# Mutations in an antibody Fv modeled against a biotin attachment protein

The starting Fv covered a methionine-rich loop and its flanking strands on a biotin attachment protein from Burkholderiales. Structures and outcomes alike were computed, so every effect on binding is a prediction.

Target: MKSICAIVSGRVIQCLRLEGDQVQPGDEVLKIESMKMEIPVETEISGCIAKWLVKEGDDVQEGQVVAELS

Starting design: VH: QVQLQQSGPDVVRPGVSVKISCKGSGYDFTRSAIHWVKQSHAKSLEWIGVIFIFPNLTKYNQKFKGKAAITVDKSSSTAYLELARLTSEDSAIYYCASIDSQHDSEYWGQGTSVTVSS VL: DIVLTQSPATLSVTPGDSVSLSCRASQTVYDKLHWYQQKSHESPRLLIKYATTLQSGIPSRFSGSGSGTDFTLSINSVETEDFGMYFCQQFGSVPNTFGAGTKLELK

Predicted complex (target, then binder):
């Protein structure tokens, strides 16, 4: 599956990449605030950010797909 | 009714360890995070770290790595803070604070006093 | 670490006065700042979450404003039960940090 998911519920602080960006495993792509903690979301796979499904300020749920990769 | 009940005060000698408990009730403990806070005196509050009960994720203030260990027993809805190799600088009141993600609510335990005396 | 500077350190007032307490961060913490009250021998009590949102059960005479680096807690018409310590806490950058507090006391 070529997608990136939130590992915890929270609110998006910042999308760190743009659509079209190449990413490698371990790259931080999103910052979430969850229960008073800043949590970086990293990709586990390489690919191109094809589509953001969330934006800064959005609430997200644990396991929610936040980005699609190509 | 939400409650966080902490273990009672400890008076200990330097060099030993202490383990503080924080038992949550009245909410879904598994969908919460437990923060630990040290208060050395009236104007000194320090964040020690947090445990997200699910997915069992722990984060520490770098200042407390090697000093503090945060754990949880999900079956008893109890979080623990263990402090190692105590010195007089560890004498403080230690609080747990729970954040319930379902209600976006924050609850504090009553505090646990730790006194390290020679 | 982000330093939160609270001012004034002590604020002496008479019940009925309106006051403002300042919390300034050394770099942006976005809206990730809470305000707490702590009375002697008690746990901190959450008053304002995310800089501006009044916590359930807190009297409406409390309000919060600001974002980024400059935050204010306001108390409209102080009551005798309001005396105590007030802290800000940021959680926009690891590690989470607290200010040193403002003591609100009877004049």
């Amino acid at each position: 599956m070529k997608s990136i998911c939130a590992i915890v519920s929270g609110r998006v602080i910042q999308c760190l990449r743009l659509e079209g960006d190449q990413v490698q495993p371990g790259d931080e792509v999103l910052k979430i605030e969850s229960m008073k903690m800043e949590i970086p979301v990293e990709t586990e796979i390489s690919g191109c950010i094809a589509k953001w499904l969330v934006k800064e300020g959005d609430d997200v749920q644990e396991g929610q797909v936040v980005a699609e990769l190509s | 009714q939400v409650q966080l009940q902490q273990s009672g005060p400890d008076v200990v000698r330097p060099g030993v360890s202490v383990k503080i408990s924080c038992k949550g009730s009245g909410y879904d403990f598994t969908r919460s995070a437990i923060h630990w806070v040290k208060q050395s005196h009236a104007k000194s509050l320090e964040w020690i770290g947090v445990i997200f009960i699910f997915p069992n994720l722990t984060k520490y203030n770098q200042k407390f790595k090697g000093k503090a260990a945060i754990t949880v027993d999900k079956s008893s809805s109890t979080a623990y803070l263990e402090l190692a190799r105590l010195t007089s600088e560890d004498s403080a009141i230690y609080y747990c604070a729970s954040i319930d993600s379902q209600h976006d609510s924050e609850y504090w335990g009553q505090g646990t006093s730790v006194t390290v005396s020679s | 670490d982000i330093v939160l500077t609270q001012s004034p350190a002590t604020l002496s007032v008479t019940p009925g006065d309106s006051v403002s307490l300042s919390c300034r961060a050394s770099q942006t913490v976005y809206d990730k700042l809470h305000w707490y009250q702590q009375k002697s021998h008690e746990s901190p009590r959450l008053l304002i979450k995310y800089a501006t949102t009044l916590q359930s059960g807190i009297p409406s005479r409390f309000s919060g404003s600001g974002s980024g680096t400059d935050f204010t807690l306001s108390i409209n018409s102080v009551e005798t039960e309001d005396f105590g310590m007030y802290f800000c806490q940021q959680f926009g950058s690891v590690p989470n940090t607290f200010g040193a507090g403002t003591k609100l006391e009877l004049k």

Binder residues are labeled VH or VL and numbered sequentially along each chain; unlabeled residues belong to the target. Met35 and Met37 lay mainly against VH, Glu33 faced VL, and Lys36 reached between the two chains.

## Design 1: VH I99V, VH D104Q and VL V94P

In CDR-H3, VH Ile99 touched Met35 and Lys36, while VH Asp104 had no steady partner. VL Val94 in CDR-L3 touched Met37. The mutations made for a better predicted binder, which became the current lead.

VH Val99 kept both contacts, VH Gln104 remained unpaired, and VL Pro94 added Glu38. An unfavorable approach of VL Lys32 to Arg11 also disappeared. No single mutation could be credited.

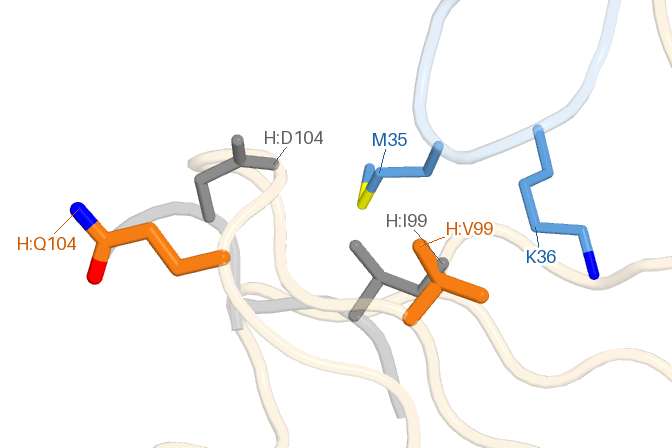
VH I99V and D104Q with Met35 and Lys36, showing old side chains in gray, new ones in orange and target residues in blue. Only one of the repeated predictions is pictured each time, with dashes for its possible hydrogen bonds; some don't hold up in repeat predictions, and the text doesn't count them.

## Design 2: VH S101E, VL K32F and VL N96L

VH Ser101 in CDR-H3 touched Met35. VL Lys32 in CDR-L1 touched Ile13 and formed a salt bridge with Glu33, and VL Asn96 in CDR-L3 hydrogen-bonded to the Lys36 backbone. The predicted effect on binding was detrimental.

VL Phe32 lay against Arg11, Ile13 and Glu33, VL Leu96 offered only nonpolar contact, and VH Glu101 approached the like-charged Glu62. New salt bridges elsewhere apparently failed to compensate.

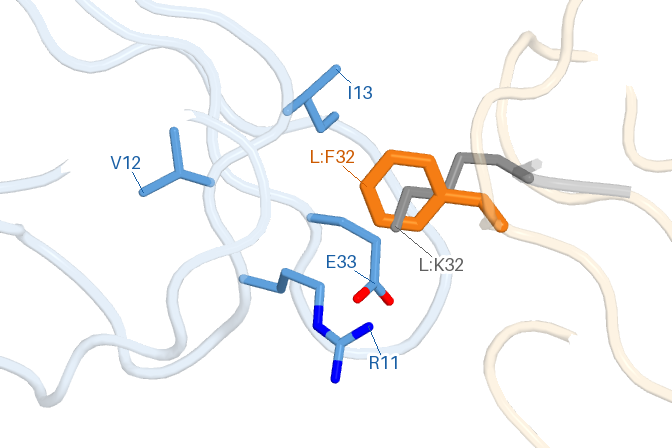
VL K32F with Arg11, Ile13 and Glu33.

## Design 3: VH V99W and VL F91D

VH Val99 contacted Met35 and Lys36, and VL Phe91 in CDR-L3 rested against Glu33 and Lys36. The variant was predicted to bind far worse.

The Fv shifted, each position kept only one partner, and VH His35 lost its hydrogen bond to the Met35 backbone. Crowding by tryptophan or an acid placed near Glu33 could have been responsible.

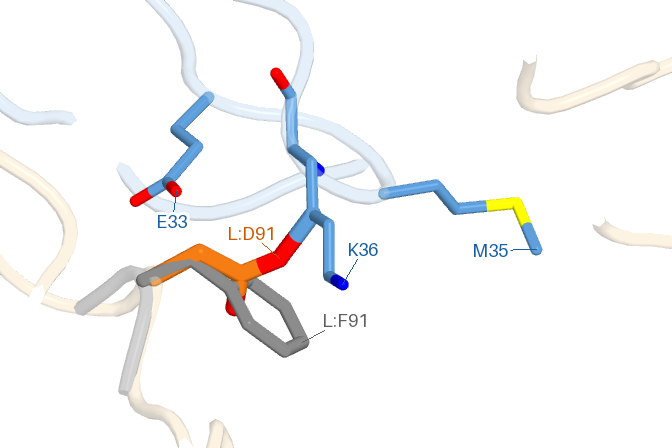
VL F91D with Glu33, Met35 and Lys36, with the old binder overlaid on the new pose.

## Design 4: VH S101E

VH Ser101, beside Met35, was now mutated alone. This binder performed like the current lead in the predictions and was not retained.

The glutamate left Met35 and hydrogen-bonded to Ser9, apparently an even exchange.

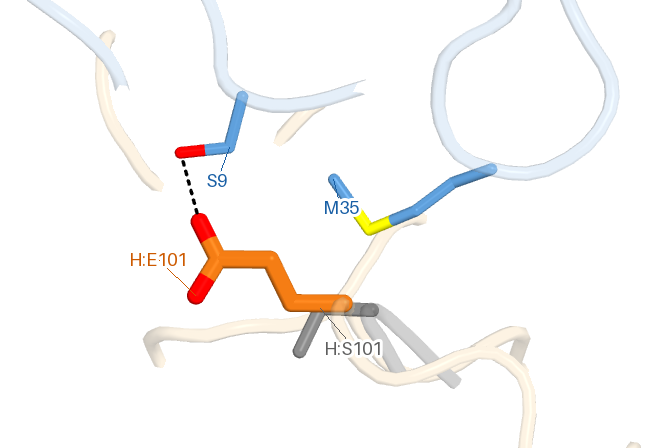
VH S101E with Ser9 and Met35.

## Design 5: VH S101E and VL N96L

These mutations replaced the serine touching Met35 and the asparagine bonded to the Lys36 backbone. Predicted binding was essentially unchanged, and the lead stood.

In a shifted pose, VH Glu101 contacted Val8, Met35 and the Ser9 backbone, while VL Leu96 touched Lys36. Gains around Ile7 may have balanced losses at Ser34 and Lys36. The comparison implicated VL K32F in the decline of design 2, at least in that combination.

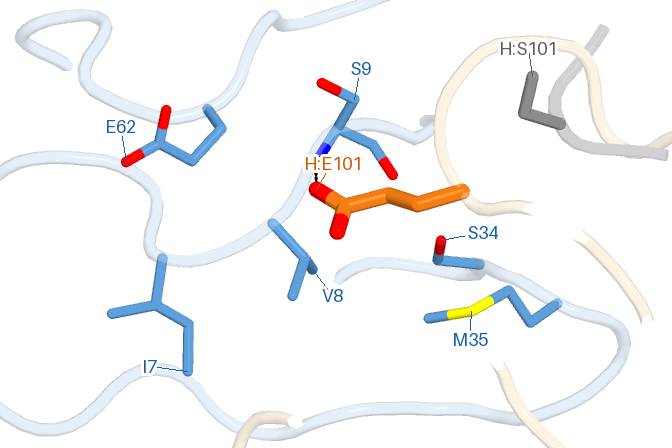
VH S101E with Val8, Ser9, Met35 and Glu62.

## Design 6: VH R31V, VH D100N and VL F91L

VH Arg31 in CDR-H1 and VH Asp100 in CDR-H3 only grazed Met35, whereas VL Phe91 lay against Glu33 and Lys36. The computed effect was unfavorable.

Both VH replacements stayed marginal, and VL Leu91 no longer reached Glu33. Losing the ring was a plausible cause, though it was not isolated.

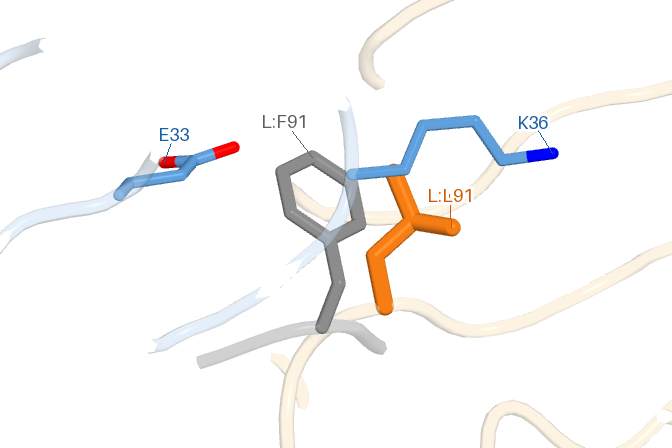
VL F91L with Glu33 and Lys36.

## Design 7: VH F52V and VH S101E

VH Phe52 in CDR-H2 spanned Ser34, Met35, Met37 and Ile39, and VH Ser101 touched Met35. The variant was predicted to bind better and became the current lead.

VH Val52 gave up Ser34, but VH Pro55 gained Ile7 and Ile39. VH Glu101 contacted Val8 and Met35 and hydrogen-bonded to the Ser9 backbone. It also neared Glu62, which paired with VH Arg31. Since VH S101E alone had been neutral, the smaller valine probably helped, perhaps together with the glutamate, by letting CDR-H2 settle closer.

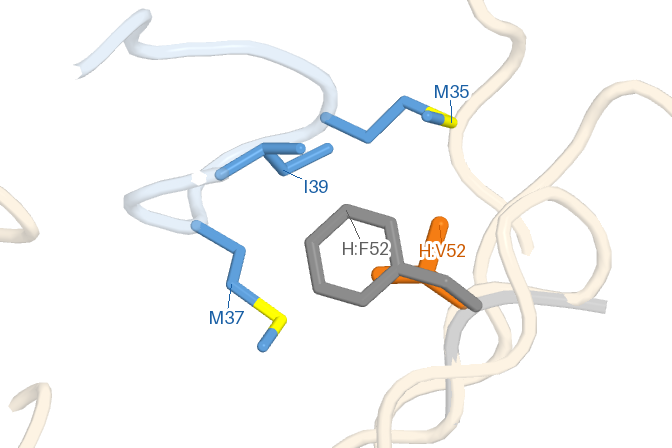
VH F52V with Met35, Met37 and Ile39, with the old binder overlaid on the new pose.

## Design 8: VL N96L

VL Asn96 hydrogen-bonded to the Lys36 backbone. The leucine-bearing binder was predicted to perform like the current lead and was set aside.

VL Leu96 touched Lys36 without that bond, which therefore seemed dispensable.

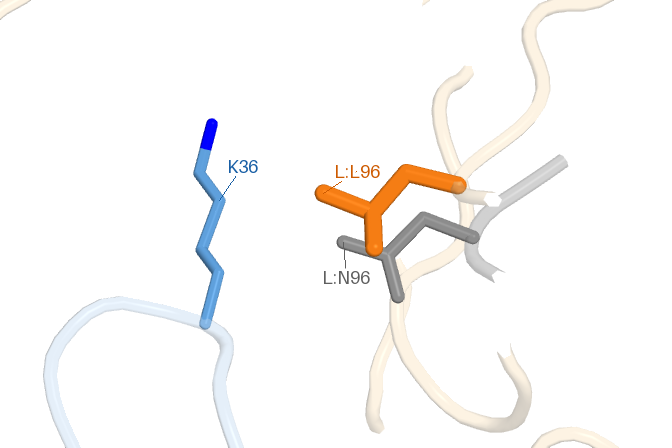
VL N96L with Lys36.

## Design 9: VH H35F

VH His35 in CDR-H1 hydrogen-bonded to the Met35 backbone and touched Lys36. Phenylalanine made for a worse predicted binder.

It kept the Lys36 contact but had no polar atom for the hydrogen bond, which probably helped position the target loop.

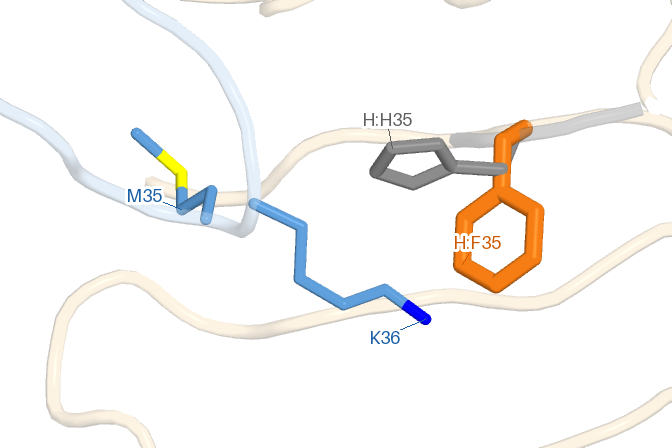
VH H35F with Met35 and Lys36.

## Design 10: VH A33I and VL D31K

VH Ala33 in CDR-H1 touched Met35, and VL Asp31 in CDR-L1 formed a salt bridge with Arg11. The predicted effect was strongly detrimental.

The complex could not be modeled reliably, leaving the new contacts unknown. Crowding at Met35 and repulsion from Arg11 were both plausible.

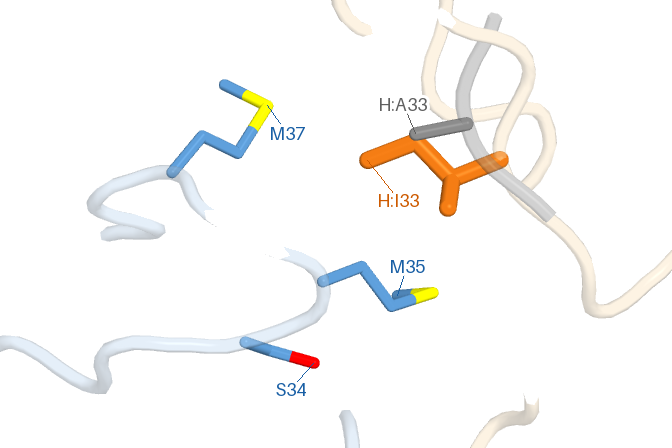
VH A33I with Ser34, Met35 and Met37.

## Design 11: VL K32F

In the current lead, VL Lys32 touched Glu33 without forming a salt bridge. The variant was predicted to bind better and took over as lead.

VL Phe32 kept that contact. Elsewhere, VH Arg31 and VH Phe54 engaged Ile7, and VH Gln104 hydrogen-bonded to Ser34. Unlike in design 2, no salt bridge was sacrificed, which may explain the different outcome.

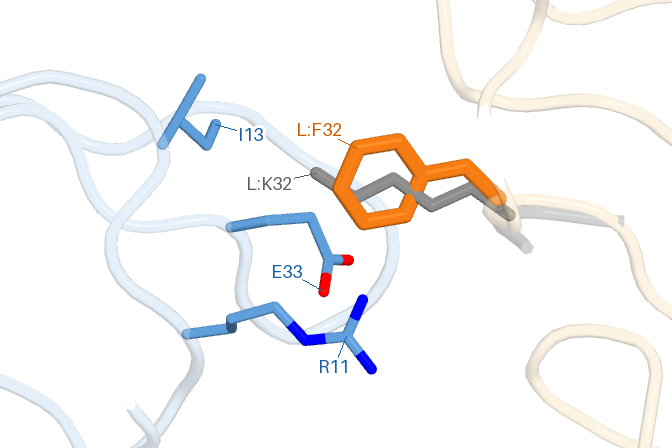
VL K32F with Arg11, Ile13 and Glu33.

## Design 12: VH V50W

VH Val50 in CDR-H2 sat against Met37. The tryptophan-bearing binder fell far below the current lead in predicted binding.

VH Trp50 still touched Met37, but the Fv moved and lost contacts with Ile7 and Met35. The indole was probably too large for the site.

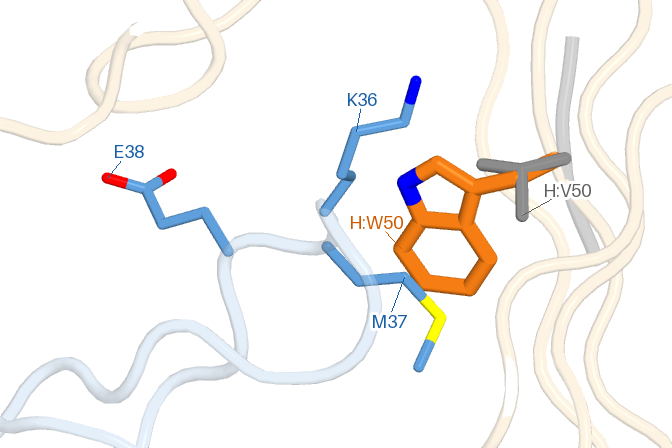
VH V50W with Lys36, Met37 and Glu38.

## Design 13: VH A33F

VH Ala33 touched only Met35. Phenylalanine made for a far worse predicted binder.

The ring reached Ser34, Met35, Met37 and Ile39, but VH Val52 lost Met35, and VH Arg31 and VH Phe54 lost Ile7. Consistent with design 10, bulk here seemed to push neighboring residues off the target.

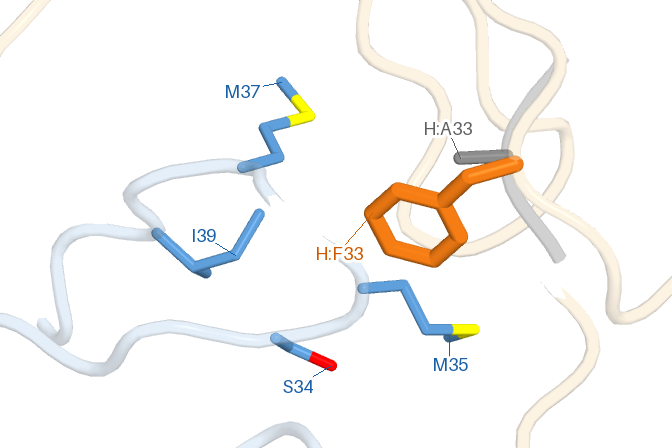
VH A33F with Ser34, Met35, Met37 and Ile39.

## Design 14: VL F32W and VL Y50F

VL Phe32 touched Glu33, to which VL Tyr50 in CDR-L2 hydrogen-bonded. The modeled effect on binding was detrimental.

VL Trp32 spread onto Arg11 and Ile13, while VL Phe50 made only glancing contact. The missing hydroxyl may have mattered, but the mutations were not separated.

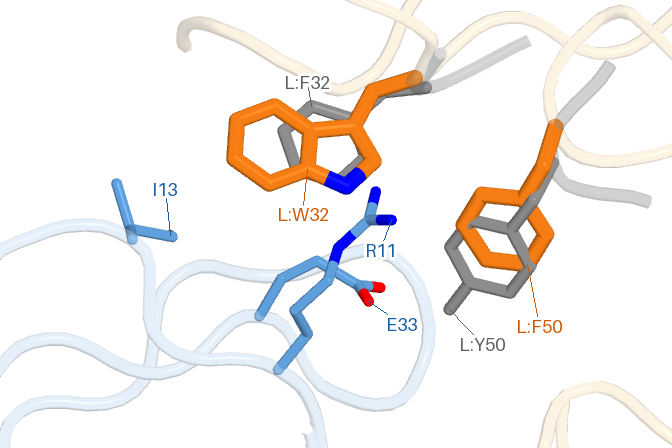
VL F32W and Y50F with Arg11, Ile13 and Glu33.

## Design 15: VH S32L and VL F91N

VH Ser32 in CDR-H1 grazed Met35, and VL Phe91 contacted Glu33 and Lys36. The variant was predicted to bind worse.

VH Leu32 remained peripheral. VL Asn91 touched Lys36 and hydrogen-bonded to Glu33, but VH Glu101 neared the same acid and Ile7 contacts were lost. A polar bond was perhaps a poor substitute for the ring.

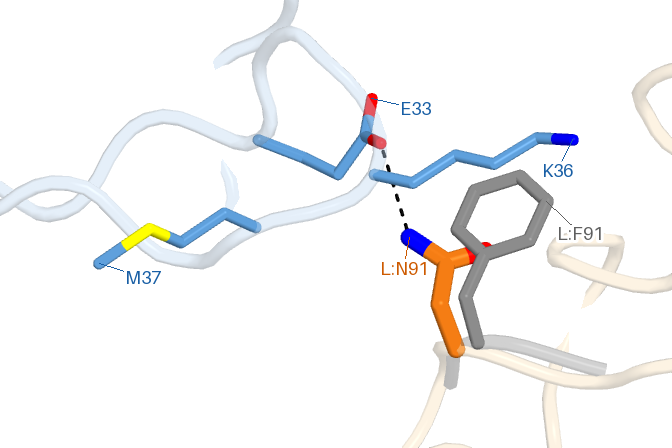
VL F91N with Glu33, Lys36 and Met37.

## Design 16: VL F91I

VL Phe91, against Glu33 and Lys36, was now replaced alone. This binder was predicted to underperform the current lead by a wide margin.

Isoleucine kept both partners, so the contacts did not explain the drop. Every replacement here had accompanied a decline, suggesting that the flat aromatic shape mattered.

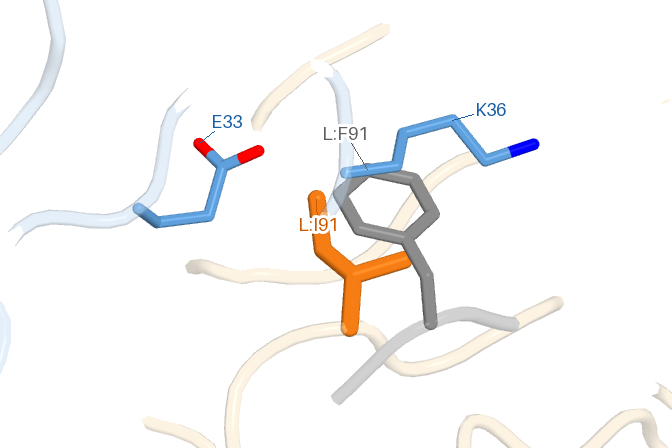
VL F91I with Glu33 and Lys36.

## Design 17: VH E106W

VH Glu106 in CDR-H3 formed a salt bridge with Lys36. Tryptophan made for a far worse predicted binder.

It touched the lysine but could not neutralize it, probably a costly loss for a charge enclosed between the chains.

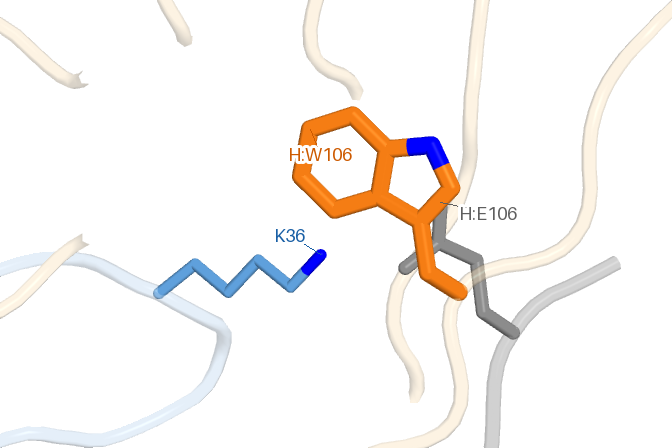
VH E106W with Lys36.

## Design 18: VH S32P, VH V52F and VH E101S

VH Ser32 grazed Met35, VH Val52 touched Met35 and Met37, and VH Glu101 engaged Val8, Ser9 and Met35. The predicted effect was strongly detrimental.

VH Phe52 regained its broad footprint, but VH Ser101 and VH Pro32 only brushed Met35, and Ile7 contacts were lost. Reversing design 7 probably contributed, although the proline may also have distorted CDR-H1.

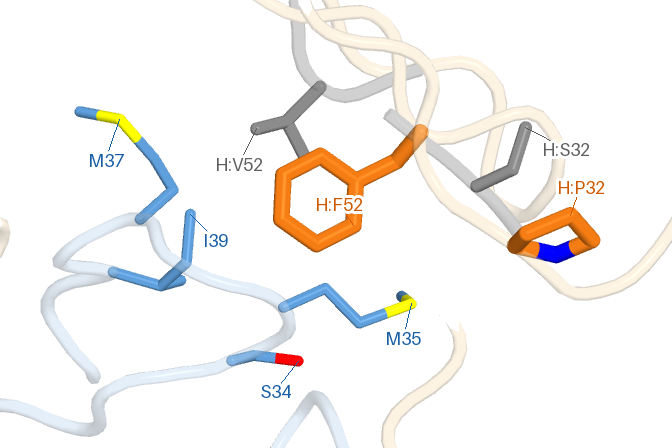
VH V52F and S32P with Ser34, Met35, Met37 and Ile39.

## The final design

Design 11 was the best overall, with a confidently modeled interface and far better predicted binding than the start. It carried VH F52V, I99V, S101E and D104Q, and VL K32F and V94P.

Final design: VH: QVQLQQSGPDVVRPGVSVKISCKGSGYDFTRSAIHWVKQSHAKSLEWIGVIVIFPNLTKYNQKFKGKAAITVDKSSSTAYLELARLTSEDSAIYYCASVDEQHQSEYWGQGTSVTVSS VL: DIVLTQSPATLSVTPGDSVSLSCRASQTVYDFLHWYQQKSHESPRLLIKYATTLQSGIPSRFSGSGSGTDFTLSINSVETEDFGMYFCQQFGSPPNTFGAGTKLELK

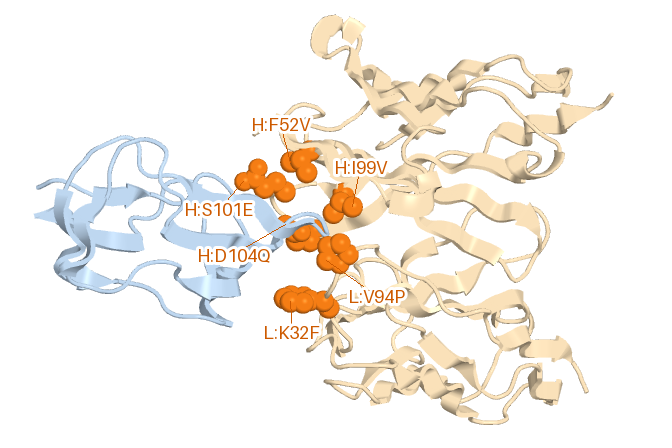
The final complex, with the target in pale blue, the binder in pale orange and side chains differing from the start as orange spheres.

## What the predictions favored

The predictions favored enclosing Lys36 with an acid at VH 106 and a phenylalanine at VL 91, alongside hydrogen bonds from VL Tyr36 and VL Gln89. Around Met35 and Met37, they favored small nonpolar residues at VH 33, 50 and 52, and probably 99, with VH His35 bonding to the target backbone.

At the edges, the best model placed VL Phe32 and VL Tyr50 against Glu33 and paired VL Asp31 with Arg11. VH Glu101, neutral alone, accompanied VH Val52 as the interface extended over Ile7, Val8 and Ser9.

The predictions disfavored bulk beside the methionines, removal of the VL Phe91 ring, and loss of the polar groups of VH His35 or VH Glu106. A residue that touched more of the target did not necessarily improve predicted binding, particularly when its neighbors lost their own contacts.